User: How does a small helical binder grip a surface where greasy and aromatic side chains lie among acidic ones? The target is an HPF/RaiA family ribosome-associated protein from a Caldilineaceae bacterium.

Target sequence: MTQQNFTFEFLNEIQQLPADAEDRMRQEAESRLQMLGQGRSDLIGAAVSLEPIAETQGKPYLYQARVVAYVRPENIAGVAKGDDPAGALKEALDAVERQVRAQRERLQERTRQAATLGSNERLYELTAHEIYETYAGDVMPDVWLERSRDEIAADLMREAKLNQGDAFYVADQLLVVAEELVDDPTAQRAN

Starting minibinder: SPRERRNRRRQLQLLIALLFLKRDFLEAVENGASDDRVEDLYRQIIEQRLAIAKHAAEVEREAQ

The predicted pose of the binder on its target:
């Protein structure tokens, strides 16, 4: 329930911006970026910078706002320009929010795909049966089980070039499959 | 026959590699690994299934 600290930085390089306007812009930006991170652990902070980028006769008339969201896996930046500093900031915030949400949507889809694969396939139920059929051939499961775990692992080290730990792991999976087939010869096998 | 034994060994090696990829994938998902790591493992599983299918096709052609 406790939300992590949110680090917010605001740098204003526009000398002519009234202090009350700067305060409103800072509060709006902080509020929107904090809300973007509410209930999430991926966004840990943000930085805003405002600067004049064009002048005439020493008077600025074009400004840039840059917003960086410190978000995993990659930080996201938005930049906007305009003759109104508050408008430029609003556009930069809009861009960052859209990009953060798009990144989250892409990651959520990947996570959903990964969970679907995991729920539909299990090591013991799918691939272990295929290995057993390939390795045991036509040998009946009860005859095959006469071999010791050590004998099976030694064969796997030789035939599949497995190290000892991996060979015992595979041997244990094959023994489970063989025991299941002895108990229920019609046990389901999936590809 | 020597050919049948060679084909069986290769199929066994390919299937064992798939077994370990699925284990690594399941562990990565359950342990909250990065999305990049999970996606990479998923891609490798798909590629391994294609390698198994390619080998099966080669074996079938040899039998003709």
């Amino acid at each position: 329930m406790t939300q992590q600290n949110f680090t917010f930085e605001f740098l204003n390089e526009i000398q002519q911006l009234p202090a009350d306007a700067e305060d409103r812009m800072r509060q709006e930006a902080e509020s929107r970026l904090q809300m973007l991170g509410q209930g999430r652990s991926d966004l840990i902070g943000a930085a805003v910078s405002l600067e004049p980028i064009a002048e005439t006769q020493g008077k600025p008339y074009l400004y840039q706002a840059r917003v960086v969201a410190y978000v995993r896996p990659e930080n996201i930046a938005g930049v906007a320009k305009g003759d109104d500093p508050a408008g430029a900031l609003k556009e930069a915030l809009d861009a960052v929010e859209r990009q953060v949400r798009a990144q989250r949507e892409r990651l959520q889809e990947r996570t959903r795909q990964a969970a679907t694969l995991g729920s539909n396939e299990r090591l013991y139920e799918l691939t272990a049966h295929e290995i057993y059929e390939t390795y045991a051939g036509d040998v009946m499961p009860d005859v095959w089980l006469e071999r010791s775990r050590d004998e099976i692992a030694a064969d796997l080290m030789r035939e599949a070039k497995l190290n000892q730990g991996d060979a015992f792991y595979v041997a244990d999976q094959l023994l489970v499959v063989a025991e299941e087939l002895v108990d229920d010869p019609t046990a389901q096998r999936a590809n | 026959s020597p050919r049948e034994r060679r084909n069986r060994r290769r199929q066994l090696q390919l299937l064992i590699a798939l077994l370990f990829l699925k284990r690594d994938f399941l562990e990565a998902v359950e342990n909250g690994a990065s999305d990049d790591r999970v996606e990479d493992l998923y891609r490798q599983i798909i590629e391994q299934r294609l390698a198994i299918a390619k080998h099966a096709a080669e074996v079938e052609r040899e039998a003709q």

Model: It has to bury nonpolar surface while giving nearby polar groups a partner or access to water. Every structure and outcome here is a computed prediction, with no laboratory measurement behind it.

The starting binder lays its first helix across a mostly helical site. Residue numbers above 100 are the target's, and lower ones are the binder's unless I say otherwise. Each step is compared with the running best, and its mutations are dropped unless it takes over that role.

User: Is complex formation favoured by L to M at position 15 with F to H at position 25?

Model: It is predicted to be disfavoured. M15 keeps the leucine's contacts with E130 and I131, but H25 only grazes T111, whereas F25 rested on A114. The pose shifts and L19 reaches Y169. The more polar ring may pack less well, though either mutation could be responsible.

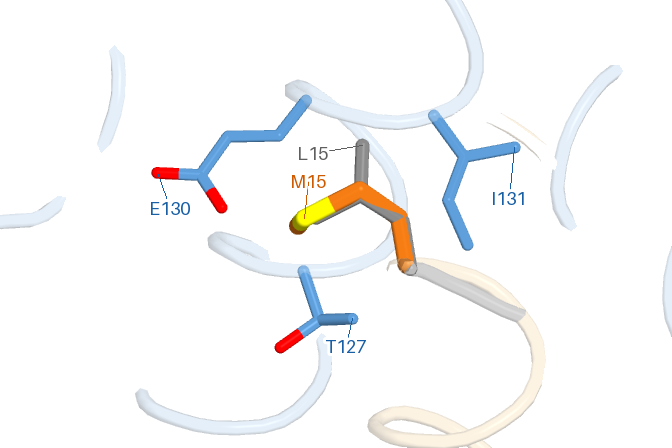
L to M at position 15 near T127, E130 and I131, with the old side chain gray, the new one orange and target residues blue. In every panel, a dashed line is a polar contact in that particular model; a bond that most other predictions lack is treated as absent in the text.

User: Would you expect K to L at position 22 to help the binder engage?

Model: No, it should hinder engagement severely. K22 lies against L123 and hydrogen-bonds to T127, and the variant has no reliable pose. Leucine cannot make that bond, which may matter with the interface as it stands.

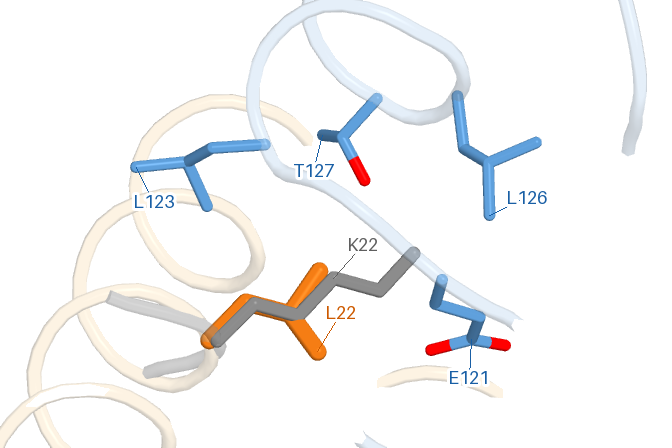
K to L at position 22, overlaid near L123 and T127.

User: Does R to S at position 23, with Y to M at position 42, reduce predicted affinity?

Model: Yes, predicted affinity drops sharply, and no convincing complex emerges. R23 lies on the Y169 ring, which serine is probably too short to cover. Y42, in the second helix, has no steady target contact, but could support the fold.

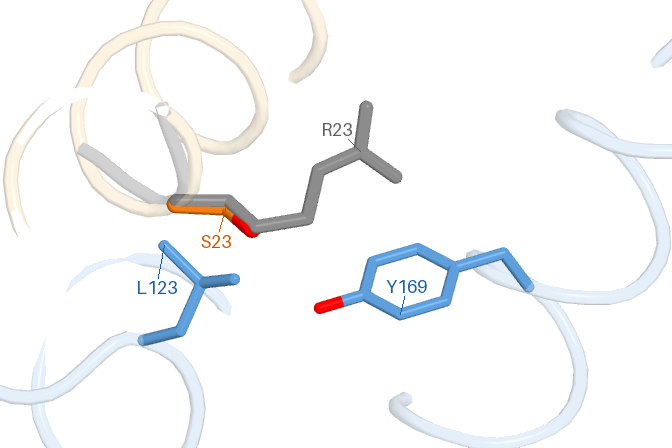
R to S at position 23, overlaid near L123 and Y169.

User: Does F to L at position 20 favour the complex?

Model: Yes, the prediction favours it, and this becomes the running best. L20 keeps D166 and Y169 but lets go of V170. L19 gains Y169 and Q173, and R23 forms a salt bridge with D166, while R9 packs less against E159 and K22 leaves L123. The smaller side chain may let its neighbours settle closer.

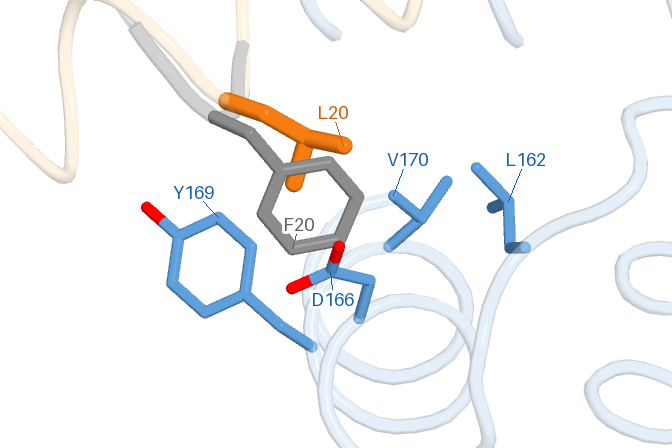
F to L at position 20 beside D166, Y169 and V170.

User: Should I to P at position 16 with F to R at position 25 help engagement?

Model: No, they should hinder it greatly, leaving no dependable pose. I16 sits among I131, L162 and V170, while F25 now touches A114, L117 and G118. Proline tends to break helices and arginine brings charge to a nonpolar patch, so both are suspects.

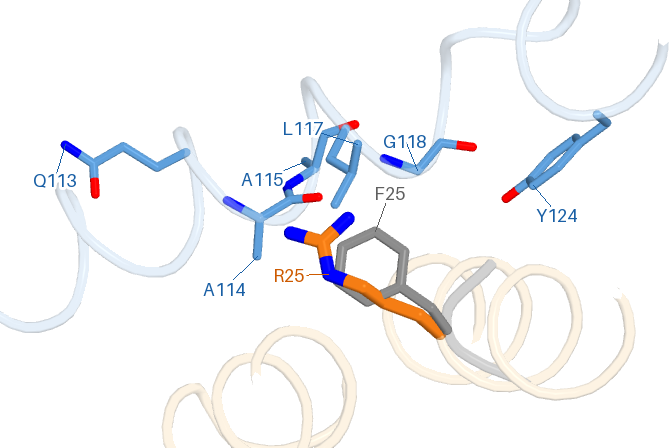
F to R at position 25, overlaid near A114, L117 and G118.

User: Does I to E at position 16 alone lower predicted affinity?

Model: Yes, predicted affinity falls steeply, and the binder finds no clear placement. The greasy pocket of I131, L162 and V170 probably cannot compensate a carboxylate for losing its water.

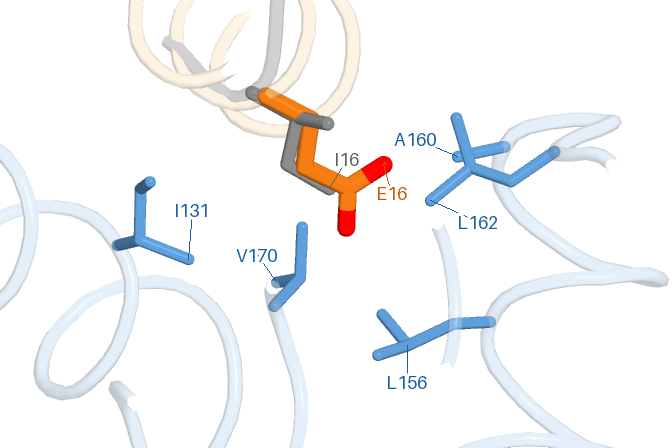
I to E at position 16, overlaid near I131, L162 and V170.

User: Is the complex favoured by R to M at position 9 with I to F at position 16?

Model: It is strongly disfavoured in the prediction, with no trustworthy pose. Methionine cannot keep R9's salt bridge to E159. Phenylalanine is greasy but may be too bulky for the I16 pocket. Their effects cannot be separated.

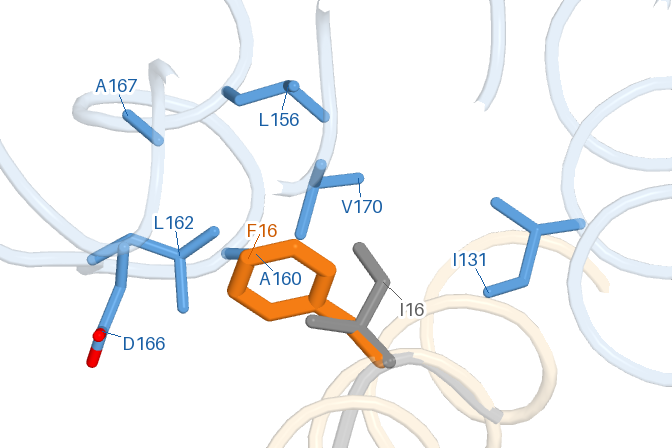
I to F at position 16, overlaid near I131, L162 and V170.

User: Would L to V at both positions 15 and 20 help engagement?

Model: No, it should suffer badly, and the pose becomes uncertain. L15 covers E130 and I131, and L20 covers D166 and Y169. Valine is shorter and less suited to helices, so the pair may weaken both packing and fold.

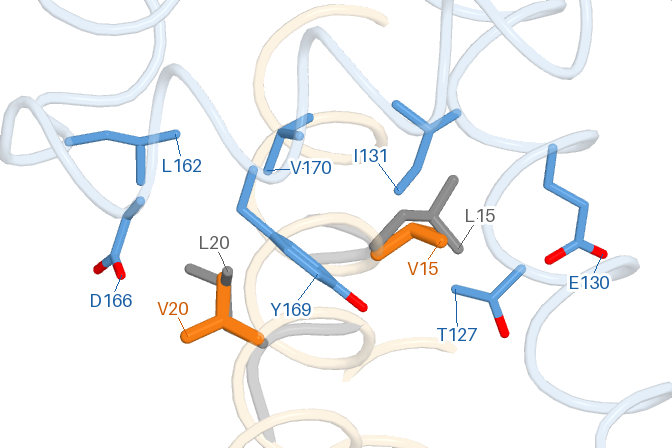
L to V at positions 15 and 20, overlaid near E130, I131, D166 and Y169.

User: Does L to K at position 20 with L to F at position 26 cost predicted affinity?

Model: Yes, the predicted loss is large, with no settled complex. Lysine might pair with D166, but could replace leucine poorly against Y169. Phenylalanine might crowd Y124, where L26 rests. Neither explanation is isolated.

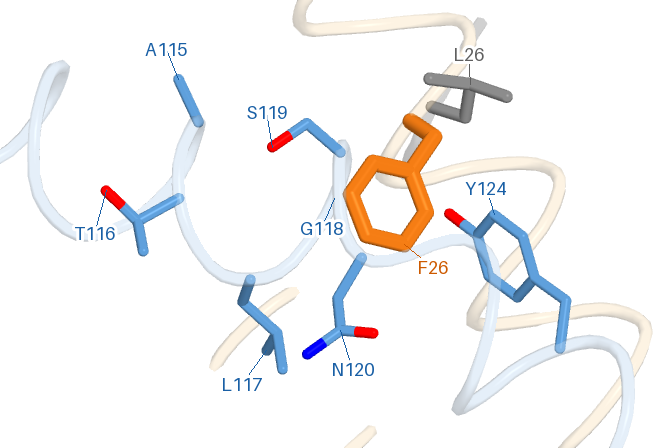
L to F at position 26, overlaid near L117 and Y124.

User: Do Q to K at position 13 and V to M at position 29 favour the complex?

Model: They are predicted to disfavour it heavily, and no credible pose remains. Q13 touches A160 and V29 touches A115. Longer side chains may fit poorly against these alanines, though the contacts alone do not explain so large a loss.

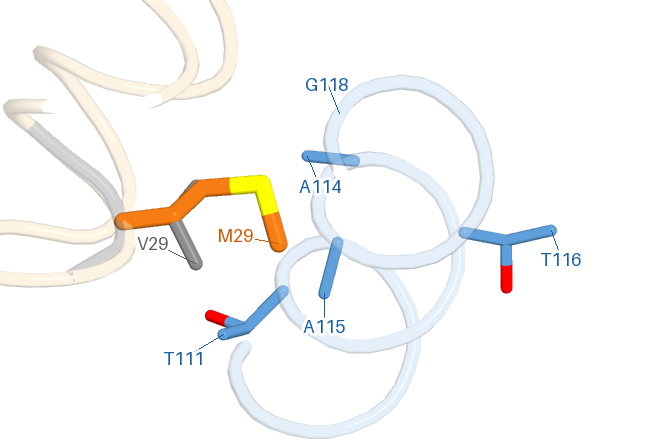
V to M at position 29, overlaid near A114 and A115.

User: Would you expect Q to R at position 11 with L to R at position 26 to help?

Model: Yes, they should help, and both enter the running best. R11 still lies on T134 and R26 on Y124. Arginine's long stem can preserve packing while its charge suits an acidic surface, but unchanged partners leave the source of the gain unclear.

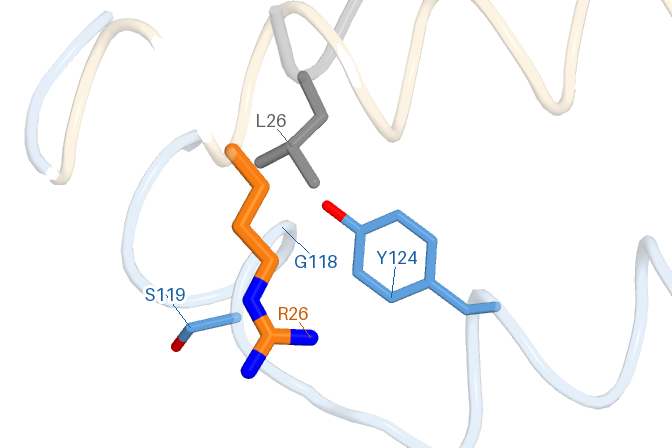
L to R at position 26 near G118, S119 and Y124.

User: Does K to L at position 22 with F to Y at position 25 reduce predicted affinity?

Model: Yes, the modelled drop is severe, without a reliable pose. K22 now packs against Y124, with a backbone hydrogen bond there, and still bonds to T127. Leucine forfeits the T127 bond, while tyrosine adds a hydroxyl where F25 meets A114 and A115. The leucine alone might account for it.

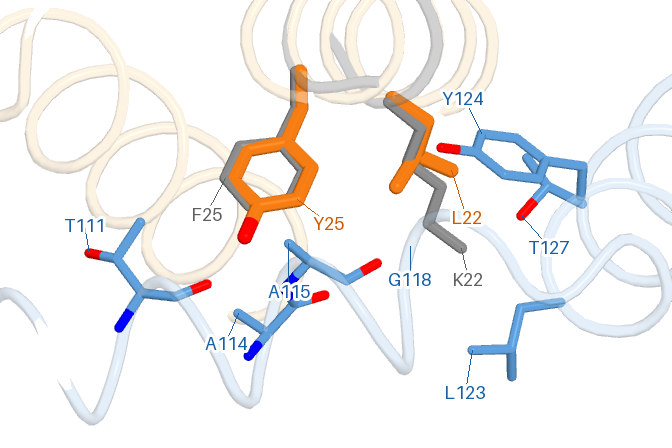
K to L at position 22 and F to Y at position 25, overlaid near A114, A115, Y124 and T127.

User: Is the complex favoured by D to E at position 36 with L to I at position 50?

Model: Predicted formation is essentially unaffected, so the running best stands. E36 loses D36's contact with the target's R40, position 50 has no steady partner either way, and L19 gains Y124. These conservative changes in the second helix seem peripheral.

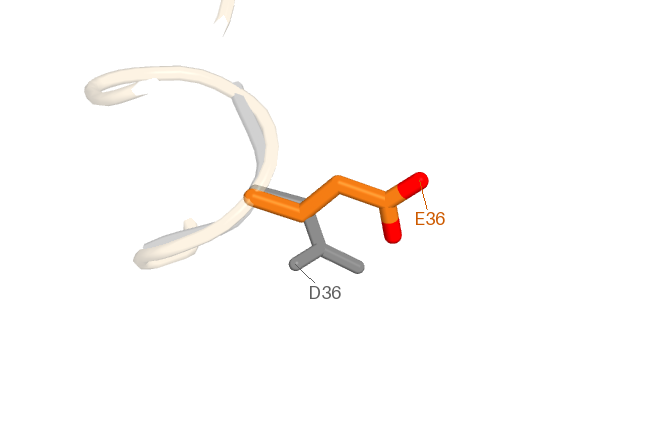
D to E at position 36, with no target residue close enough to draw.

User: Should R to E at position 9 with L to V at position 15 help engagement?

Model: No, they should hinder it. R9's salt bridge and backbone hydrogen bond to E159 vanish, and E9 finds no steady partner. V15 retains E130 and I131, and L19 gains V170. Charge reversal is the likelier cause, although valine may contribute.

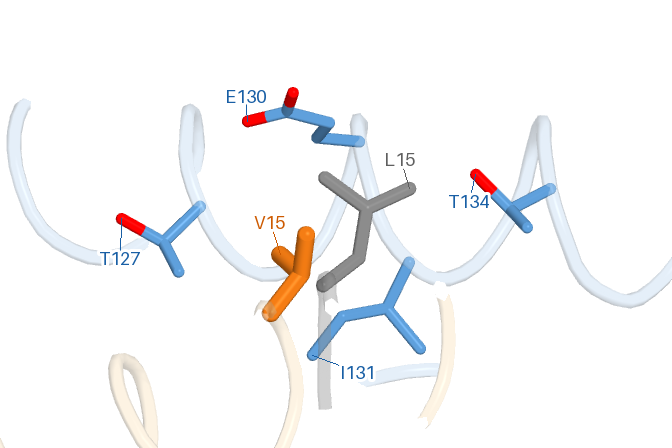
L to V at position 15 near E130, I131 and T134.

User: Does K to L at position 22, alone on this running best, lower predicted affinity?

Model: Yes, predicted affinity falls sharply, with no clear placement. So the earlier loss did not require tyrosine at 25. With these neighbours, leucine apparently cannot replace lysine's hold on Y124 and T127.

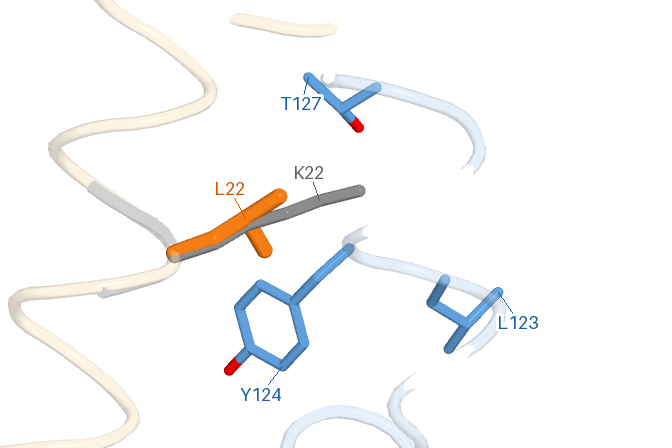
K to L at position 22, overlaid near L123, Y124 and T127.

User: Does E to T at position 39 favour the complex?

Model: It makes little predicted difference and is not kept. Both side chains touch L107, suggesting the charge is dispensable. Elsewhere, R11 gains a salt bridge with E130 and L20 loses a contact it had regained with V170.

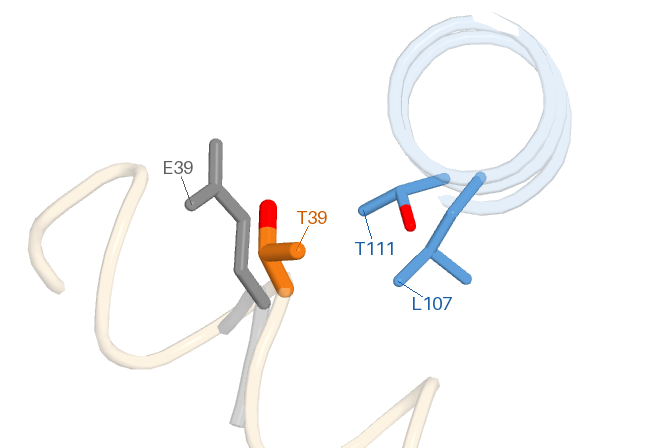
E to T at position 39 near L107 and T111.

User: Would L to F at position 19 with K to L at position 22 help engagement?

Model: Yes, they should help, and the pair joins the running best. F19 keeps T127, I131, Y169 and Q173 and adds Y124 and A128. L22 gives up the hydrogen bonds and packs against N120, L123 and Y124. The pose shifts: R11 pairs with E130, F25 moves onto T116 and L117, F25 and V29 leave A115, and L20 leaves V170.

Since L22 alone fares so poorly on the same background, F19 makes the difference, perhaps by filling the groove and seating the helix where leucine fits. F19 is untested with K22.

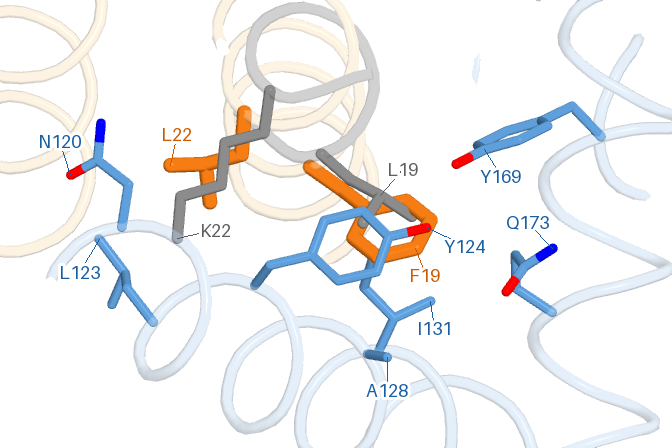
L to F at position 19 and K to L at position 22 near L123, Y124, I131 and Y169.

User: Does L to R at position 12 with R to Y at position 23 reduce predicted affinity?

Model: Yes, the predicted reduction is large, and no dependable pose survives. Arginine puts charge where L12 nestles against T134 and Y135. Tyrosine cannot keep R23's salt bridge with D166, even if it could cover Y169. Either might be enough.

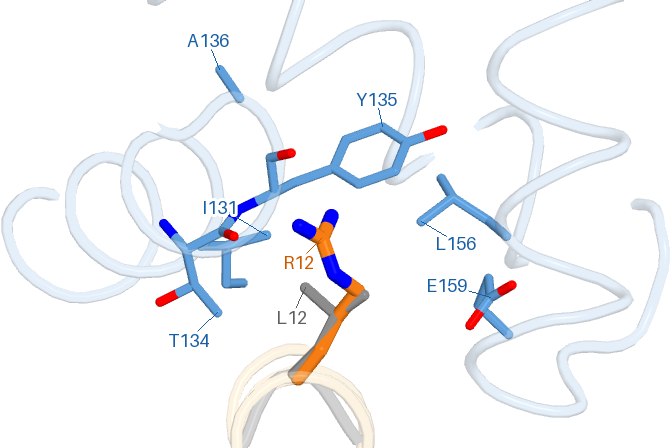
L to R at position 12, overlaid near T134 and Y135.

User: Which design is best overall, and what does this target want?

Model: The best carries R11, F19, L20, L22 and R26. It is predicted to be far better than the start, with a confidently modelled interface.

Final sequence: SPRERRNRRRRLQLLIALFLLLRDFREAVENGASDDRVEDLYRQIIEQRLAIAKHAAEVEREAQ

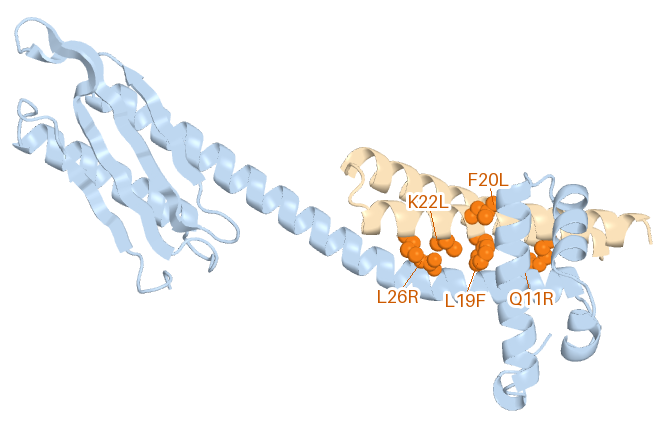
The whole final complex, with the target pale blue, the binder pale orange and side chains that differ from the start as orange spheres.

The predictions favour an intact first helix with a nonpolar core: L12 on T134 and Y135, L15 on E130 and I131, I16 among I131, L162 and V170, and aromatic F19 between Y124 and Y169. They prefer leucine to phenylalanine at 20, and accept leucine at 22 only alongside F19 among the variants tried. F25 extends the packing to T116 and L117.

Around that core, the favoured design pairs arginines with acids: R9 with E159, R11 with E130, R23 with D166 and R26 with E121. The second helix seems more tolerant at 36, 39 and 50.

The predictions argue against negative charge at 16 and, less directly because mutations came in pairs, against proline or extra bulk there, charge in place of L12, L20 or F25, and removing R9 or R23.